A binder for this site has to cover a hydrophobic stretch of helix bordered by aspartates and glutamates, whose charges are costly to strip of water. The target is a carrier domain-containing protein from a Planctomycetota bacterium, and the binder is a 93-residue minibinder. Every structure and outcome here is predicted, and none rests on measurement.

Target sequence: MVDRKKIWDGVAEYLVGETDLDKSISEISDSTDIKKDLEFDSLQLATMVLDLEEDYEIDIADEITSLVTVGDVVDLIVKLKEDS

Starting binder: QRFPYARRLASGNARILIRMLDPTGNLLNIYLEGASRAQAERLAARLSRELGLRVALRERREDGREHAVLAVASRPDNRPIDIDRIARIDALQ

A model of the two together, with the target as the first chain:
Amino acid sequence: MVDRKKIWDGVAEYLVGETDLDKSISEISDSTDIKKDLEFDSLQLATMVLDLEEDYEIDIADEITSLVTVGDVVDLIVKLKEDS
Amino acid sequence: QRFPYARRLASGNARILIRMLDPTGNLLNIYLEGASRAQAERLAARLSRELGLRVALRERREDGREHAVLAVASRPDNRPIDIDRIARIDALQ
Repeated sequence: MVDRKKIWDGVAEYLVGETDLDKSISEISDSTDIKKDLEFDSLQLATMVLDLEEDYEIDIADEITSLVTVGDVVDLIVKLKEDS
Repeated sequence: QRFPYARRLASGNARILIRMLDPTGNLLNIYLEGASRAQAERLAARLSRELGLRVALRERREDGREHAVLAVASRPDNRPIDIDRIARIDALQ
């Protein structure tokens, strides 16, 4: 069974480490908007795809435009890990 | 990886495979098989200098082999990346 909390923690820690904003994990929720709230630009999004694909051994490049919130990213990873 | 595009760039043993990440053409990943890290860094520098693109380099291990991948975004956003110009850059020489 895929552990959503573990994936969420890993994704949130990645995003906090990549944003230029002074944020802590406690300020991140499923509804946090990656571009709007964390101010990721286009290069950071492309880099995120590569980093998450490596970390979770998944292929998410076709879905990048649907990844708006932290919850969207976590849900996609959970779905792909369960389908494998 | 499954790629919508494959472009053979440069001579020698290196293959350059380009994957478009979004339908507007603003984001892509370039997979560099057979290229050294130094060759990947030279391509990244040329993409930035000659095409005004923003580039980040990553290394990826696949089948026990390391190869470079470039995350590439247009500047400004919304401008499609000219993949044909990338194909003509001879940065792996």

Each design is made from, and compared with, the template, meaning the best binder so far.

Under V55K and A56F, the interface is predicted to become far weaker. On the binder's fourth strand, A56 rests against target L43, which V55 only grazes. The variant has no reliable pose. A phenyl ring may not fit where a methyl sat, but the lysine could also be responsible.

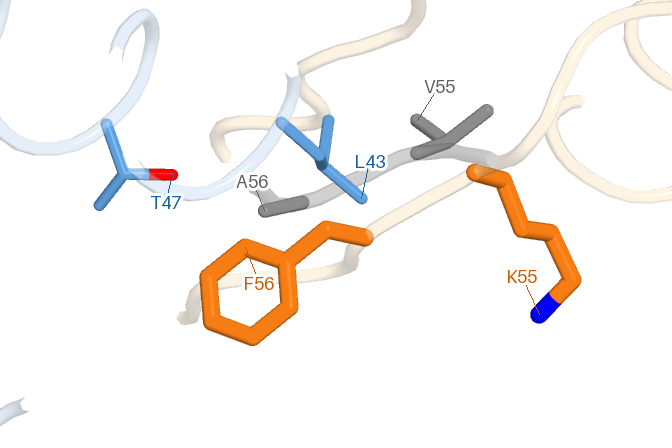
V55K and A56F near target L43 and T47, with old side chains gray, new ones orange and target residues blue. Here and below, any dashes link polar atoms that lie close in one sampled model; the text follows the consensus of the predictions, so the two can differ.

Between the template and the R19Y, R60Q variant, the predicted better binder is the template, by a wide margin. Binder R19, on the second strand, forms salt bridges with target D59 and D62 and lies against A61. Binder R60, on the fourth, pairs with target E54. Both charges go at once, and no convincing pose remains.

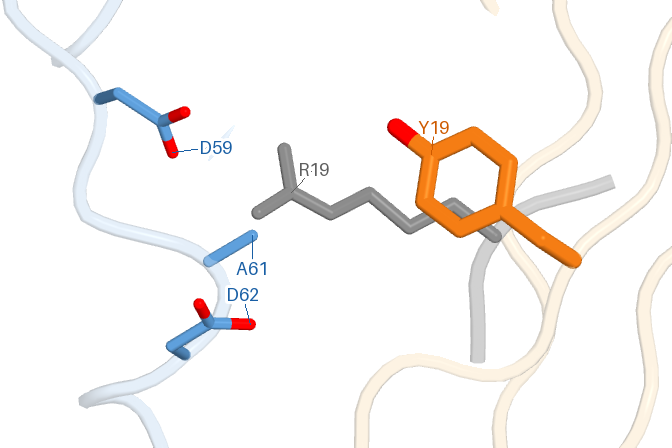
R19Y laid onto the template's pose, with target D59, A61 and D62.

R60Y with D77L leaves a much weaker binder in the model. Tyrosine cannot reproduce the salt bridge to target E54, while binder loop residue D77 has no steady contact to lose. With the variant's placement uncertain, the blame cannot be divided.

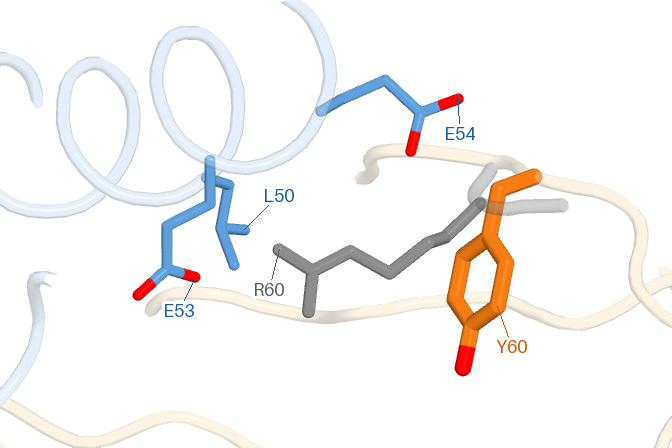
R60Y laid onto the template's pose, with target L50, E53 and E54.

Predicted binding after L21R and R60E is far weaker. Binder L21 reaches from a loop to target A46, A61 and I64. The edits would put a charge on that nonpolar patch and an acid opposite target E54. Either could explain the failure to find a dependable pose.

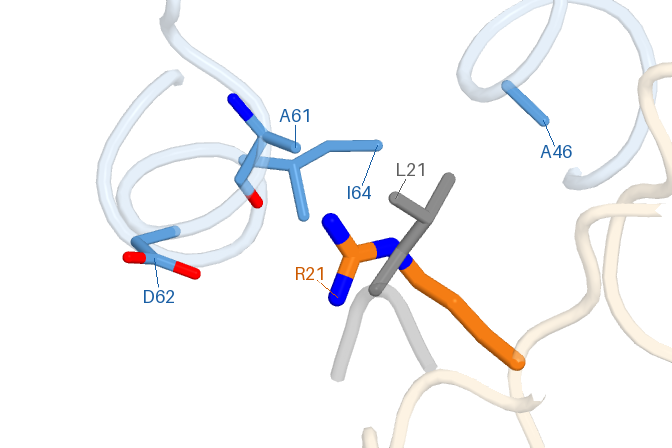
L21R laid onto the template's pose, with target A46, A61, D62 and I64.

The computed outcome for L21R with R54W is a loss. Binder R54, on the fourth strand, pairs with target D41 and leans on L43. Tryptophan gives up that charge, arginine again replaces the nonpolar leucine, and the resulting pose is too uncertain to read.

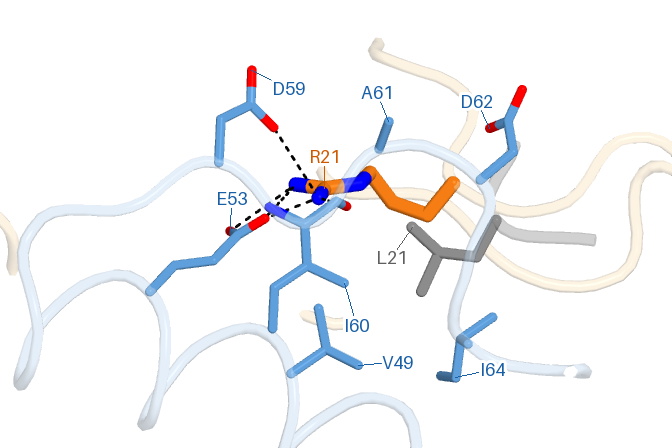
L21R with target V49, E53, D59, I60, A61, D62 and I64.

If L21F and A56M are applied, binding is expected to go down. Both stay hydrophobic, yet the binder no longer docks convincingly. Shape may matter against target A46, A61 and I64, or against L43, though neither edit is tested alone.

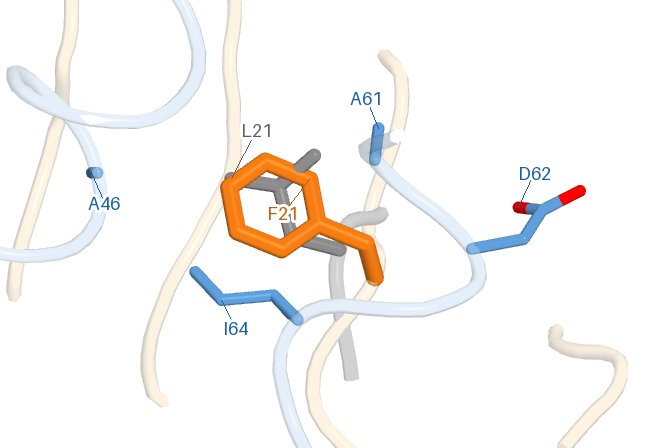
L21F with target A46, A61, D62 and I64.

Under R19Q, the modelled interface becomes stronger, and the variant is the new template. The salt bridges to target D59 and D62 disappear, leaving glutamine just brushing A61 and D62, and binder A73 loses contact with target S42. These contacts do not explain the gain, but they show that the salt bridges are dispensable.

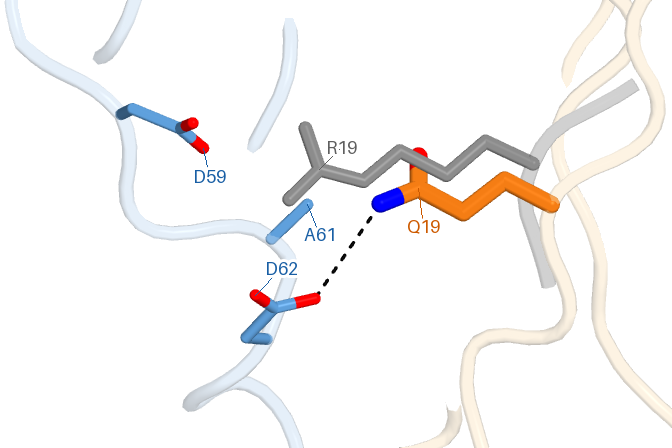
R19Q with target D59, A61 and D62.

Of the template and the Q19Y, R54K variant, the template is predicted to bind better. Tyrosine lies against target A61 and hydrogen-bonds to D62, while lysine keeps arginine's contacts with target D41 and L43. Binder R60 and A73 also regain packing on target E54 and S42, respectively. Nothing in this fuller interface accounts for the decline.

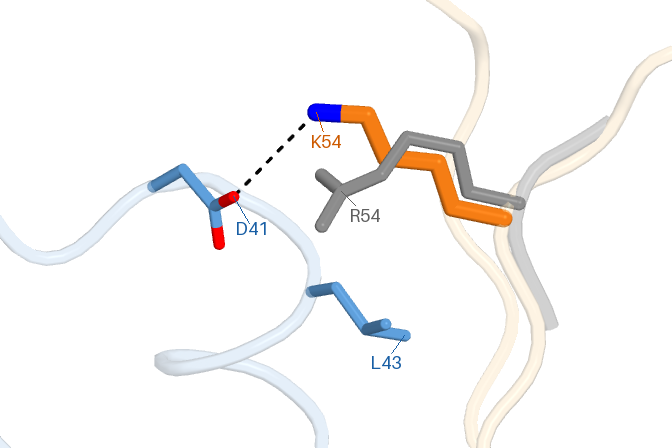
R54K with target D41 and L43.

Q1N with F3Y leaves about as good a binder, by prediction, and the template stays. In the binder's N-terminal loop, Q1 only skims target D62 and F3 makes no lasting contact. Neither replacement engages the target, so little is at stake.

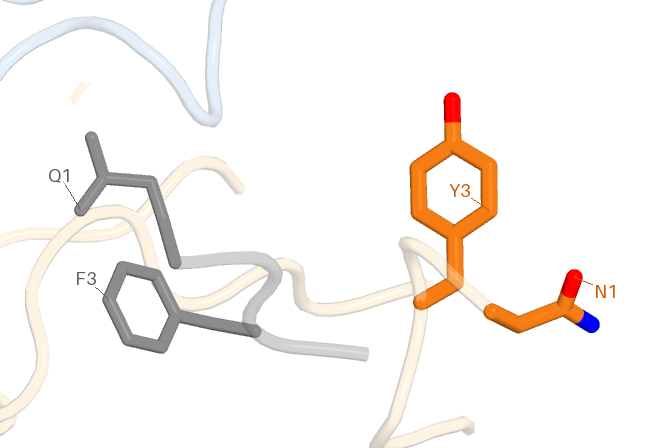
Q1N and F3Y, with the old binder laid onto the new pose and no target residue close enough to draw.

Computed binding after R60F and A73R is much weaker. In this template, binder R60 pairs with target E53, and A73, on the fifth strand, sits against target L43. Losing the ion pair or forcing a long, charged side chain against leucine could each explain why no clear pose emerges.

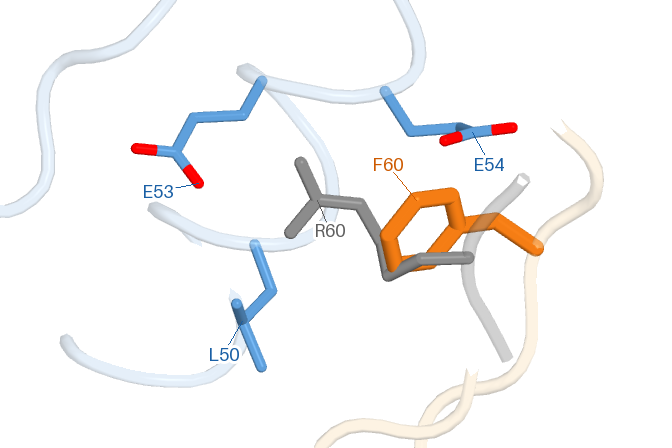
R60F laid onto the template's pose, with target L50, E53 and E54.

For A71V, the predicted outcome is a large loss. On the binder's fifth strand, alanine meets target A46, and valine reaches L43 as well. However, binder L21 loses target I64, and binder R58 loses its packing on target D51. This single edit suggests that extra bulk here props the surfaces apart.

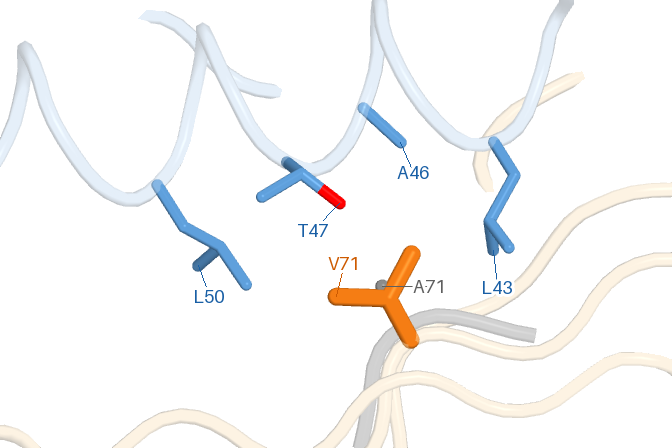
A71V with target L43, A46, T47 and L50.

With Q1R and N29H applied, modelled binding goes up, and both edits enter the template. On the binder's third strand, N29 makes only glancing contact with target L50 and A61. Histidine hydrogen-bonds to the backbone of target A46 and lies against V49 and L50, as suits a flat ring with polar nitrogens. Binder A73 recovers target S42, while R1 has no steady contact here. Histidine is the likelier contributor, but it is not isolated.

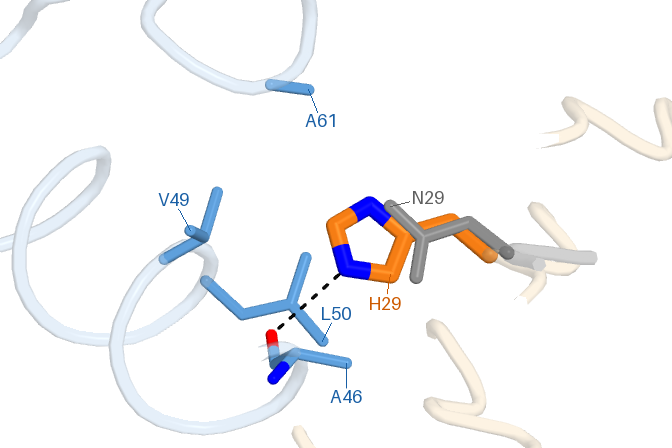
N29H with target A46, V49, L50 and A61.

Under R60K and A71L, the predicted interface becomes far weaker, with no trustworthy pose. Binder R60 now bridges target E53 and E54, and lysine keeps the charge but lacks arginine's broad hydrogen-bonding group. Leucine may crowd target A46, as valine seemed to, so this says little about lysine alone.

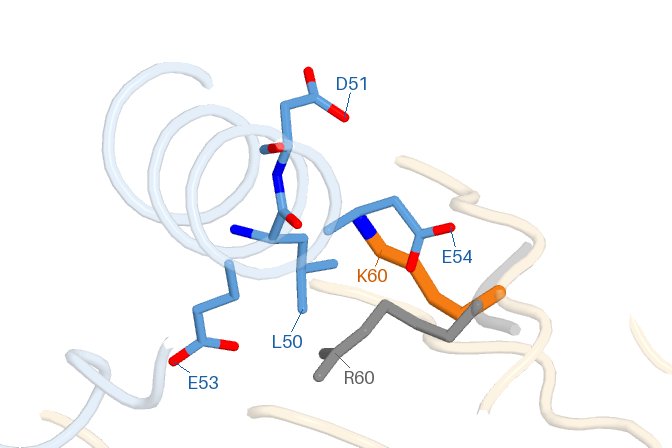
R60K laid onto the template's pose, with target L50, D51, E53 and E54.

Between the template and the R15E, N26S variant, the better binder is predicted to be the variant, which becomes the template. Neither binder position, 15 on the second strand or 26 in a loop, steadily contacts the target before or after. Binder D77 gains a hydrogen bond to target S42, so the benefit may be indirect.

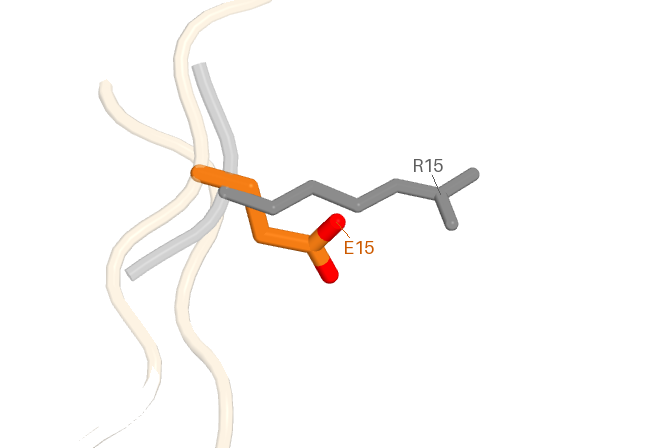
R15E, with no target residue close enough to draw.

A10P with S74A leaves a far weaker binder in the prediction. Both are binder loop positions without steady target contacts in either form, yet the hydrogen bond from binder D77 to target S42 is lost. Proline's rigidity or the missing serine hydroxyl may alter a loop's shape.

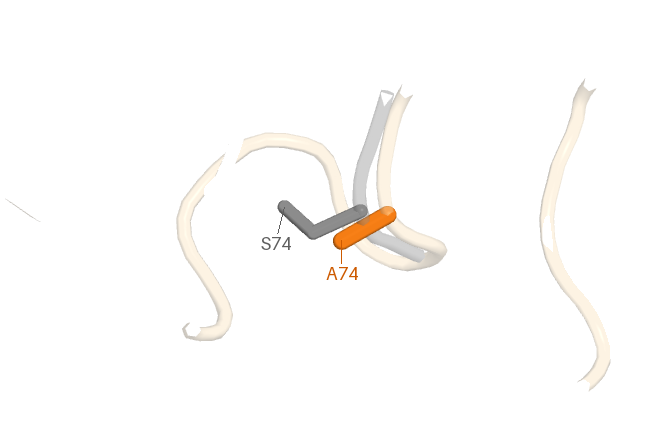
S74A, with no target residue close enough to draw.

Binding after L21E is computed to be much weaker. Leucine covers target A46 and I64, whereas glutamate meets only A61. Binder L27 gains target A46, but binder A71 loses target T47. A carboxylate probably suits this nonpolar patch poorly, especially with target D62 nearby.

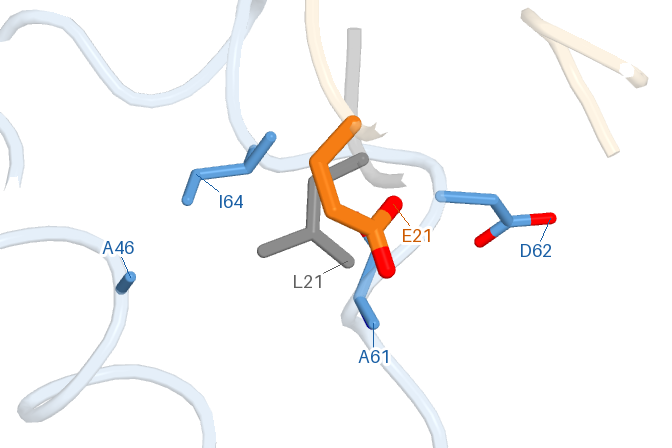
L21E with target A46, A61, D62 and I64.

The expected outcome for E59M is roughly a wash, and the edit is not kept. Binder position 59 lies between R58 and R60, but neither side chain holds a target contact. Strand residues alternate faces, so it probably points away.

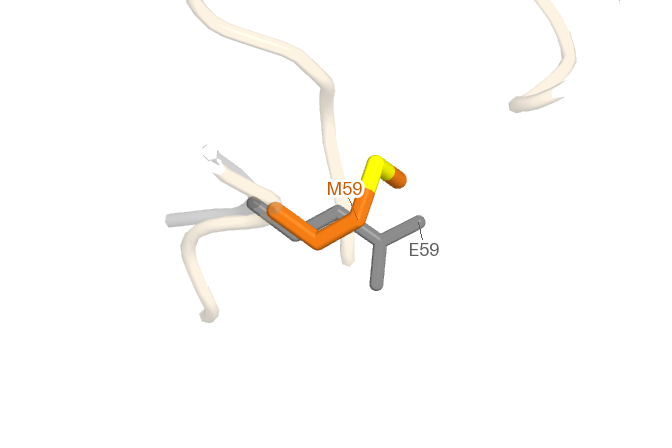
E59M, with no target residue close enough to draw.

If S48A and D90I are applied, predicted binding stays about flat, and the template is retained. Binder position 48, in a helix, and position 90, in a loop, have no steady target contact before or after. Binder A71 loses target T47 at little apparent cost.

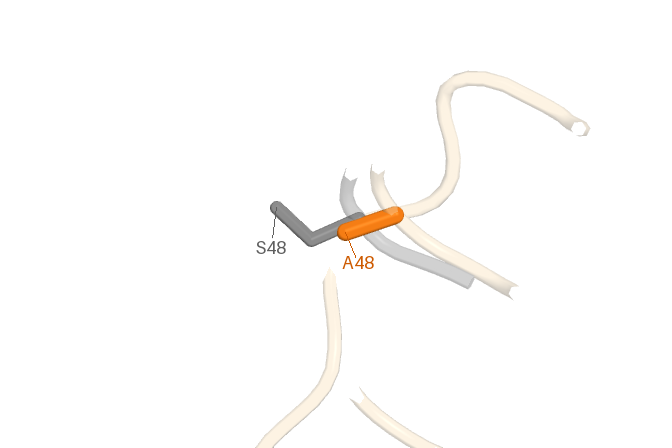
S48A, with no target residue close enough to draw.

Under A71N and D77N, the interface is expected to become far weaker. Binder A71 fits against target A46 and T47, and binder D77 hydrogen-bonds to target S42. No credible pose survives. Asparagine's bulk at 71 fits the earlier losses there, though neutralizing D77 may contribute.

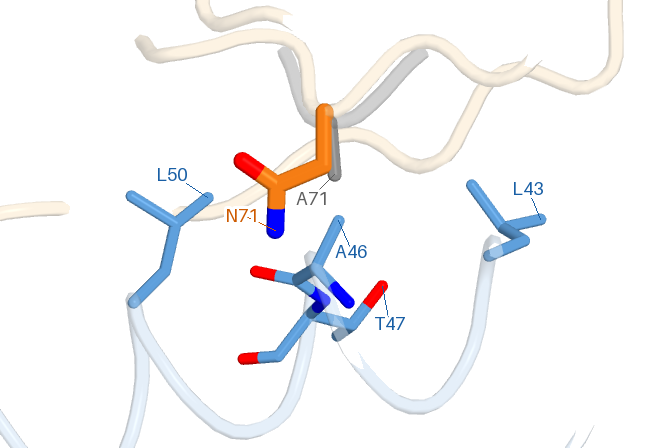
A71N laid onto the template's pose, with target L43, A46, T47 and L50.

The best design overall carries Q1R, R15E, R19Q, N26S and N29H. It is predicted to bind far better than the starting binder, with a confidently modelled interface.

Final binder: RRFPYARRLASGNAEILIQMLDPTGSLLHIYLEGASRAQAERLAARLSRELGLRVALRERREDGREHAVLAVASRPDNRPIDIDRIARIDALQ

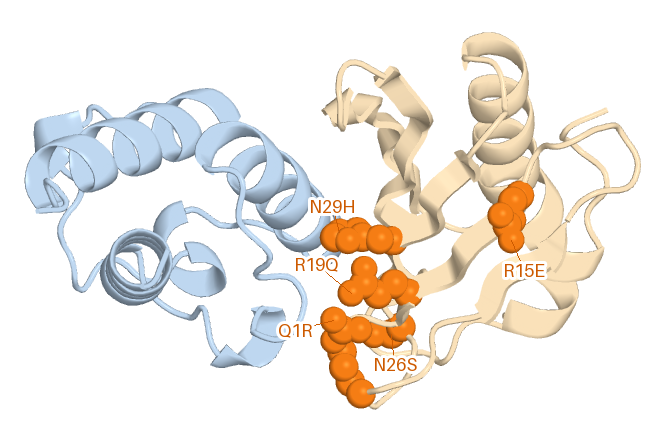
The final complex, with the target pale blue, the binder pale orange and side chains that differ from the start as orange spheres.

For this target, the predictions favor a close-fitting, largely nonpolar center. Binder A56 and A73 meet target L43, binder V69 meets target L50, and binder L27 meets target S42. The clearest evidence, from single edits, supports alanine at binder position 71, against target A46 and T47, and leucine at 21, against target A46 and I64. Histidine at 29 combines packing on target V49 and L50 with a backbone hydrogen bond.

Around that center, the favored design pairs binder R54, R58 and R60 with target D41, D51 and E53, respectively. In the final model, binder R1 and R2 also reach target D62, and binder D77 hydrogen-bonds to target S42. Every design replacing R54 or R60 fares worse, though always with a second edit present. Not every acid needs a partner, since glutamine is preferred to arginine at binder position 19.

The predictions argue against added bulk at binder position 71 and charge at 21, and less directly against enlarging 56 or 73. They also caution against judging an edit by its own contacts, since added contacts can accompany a loss and residues that never touch the target can still change the outcome.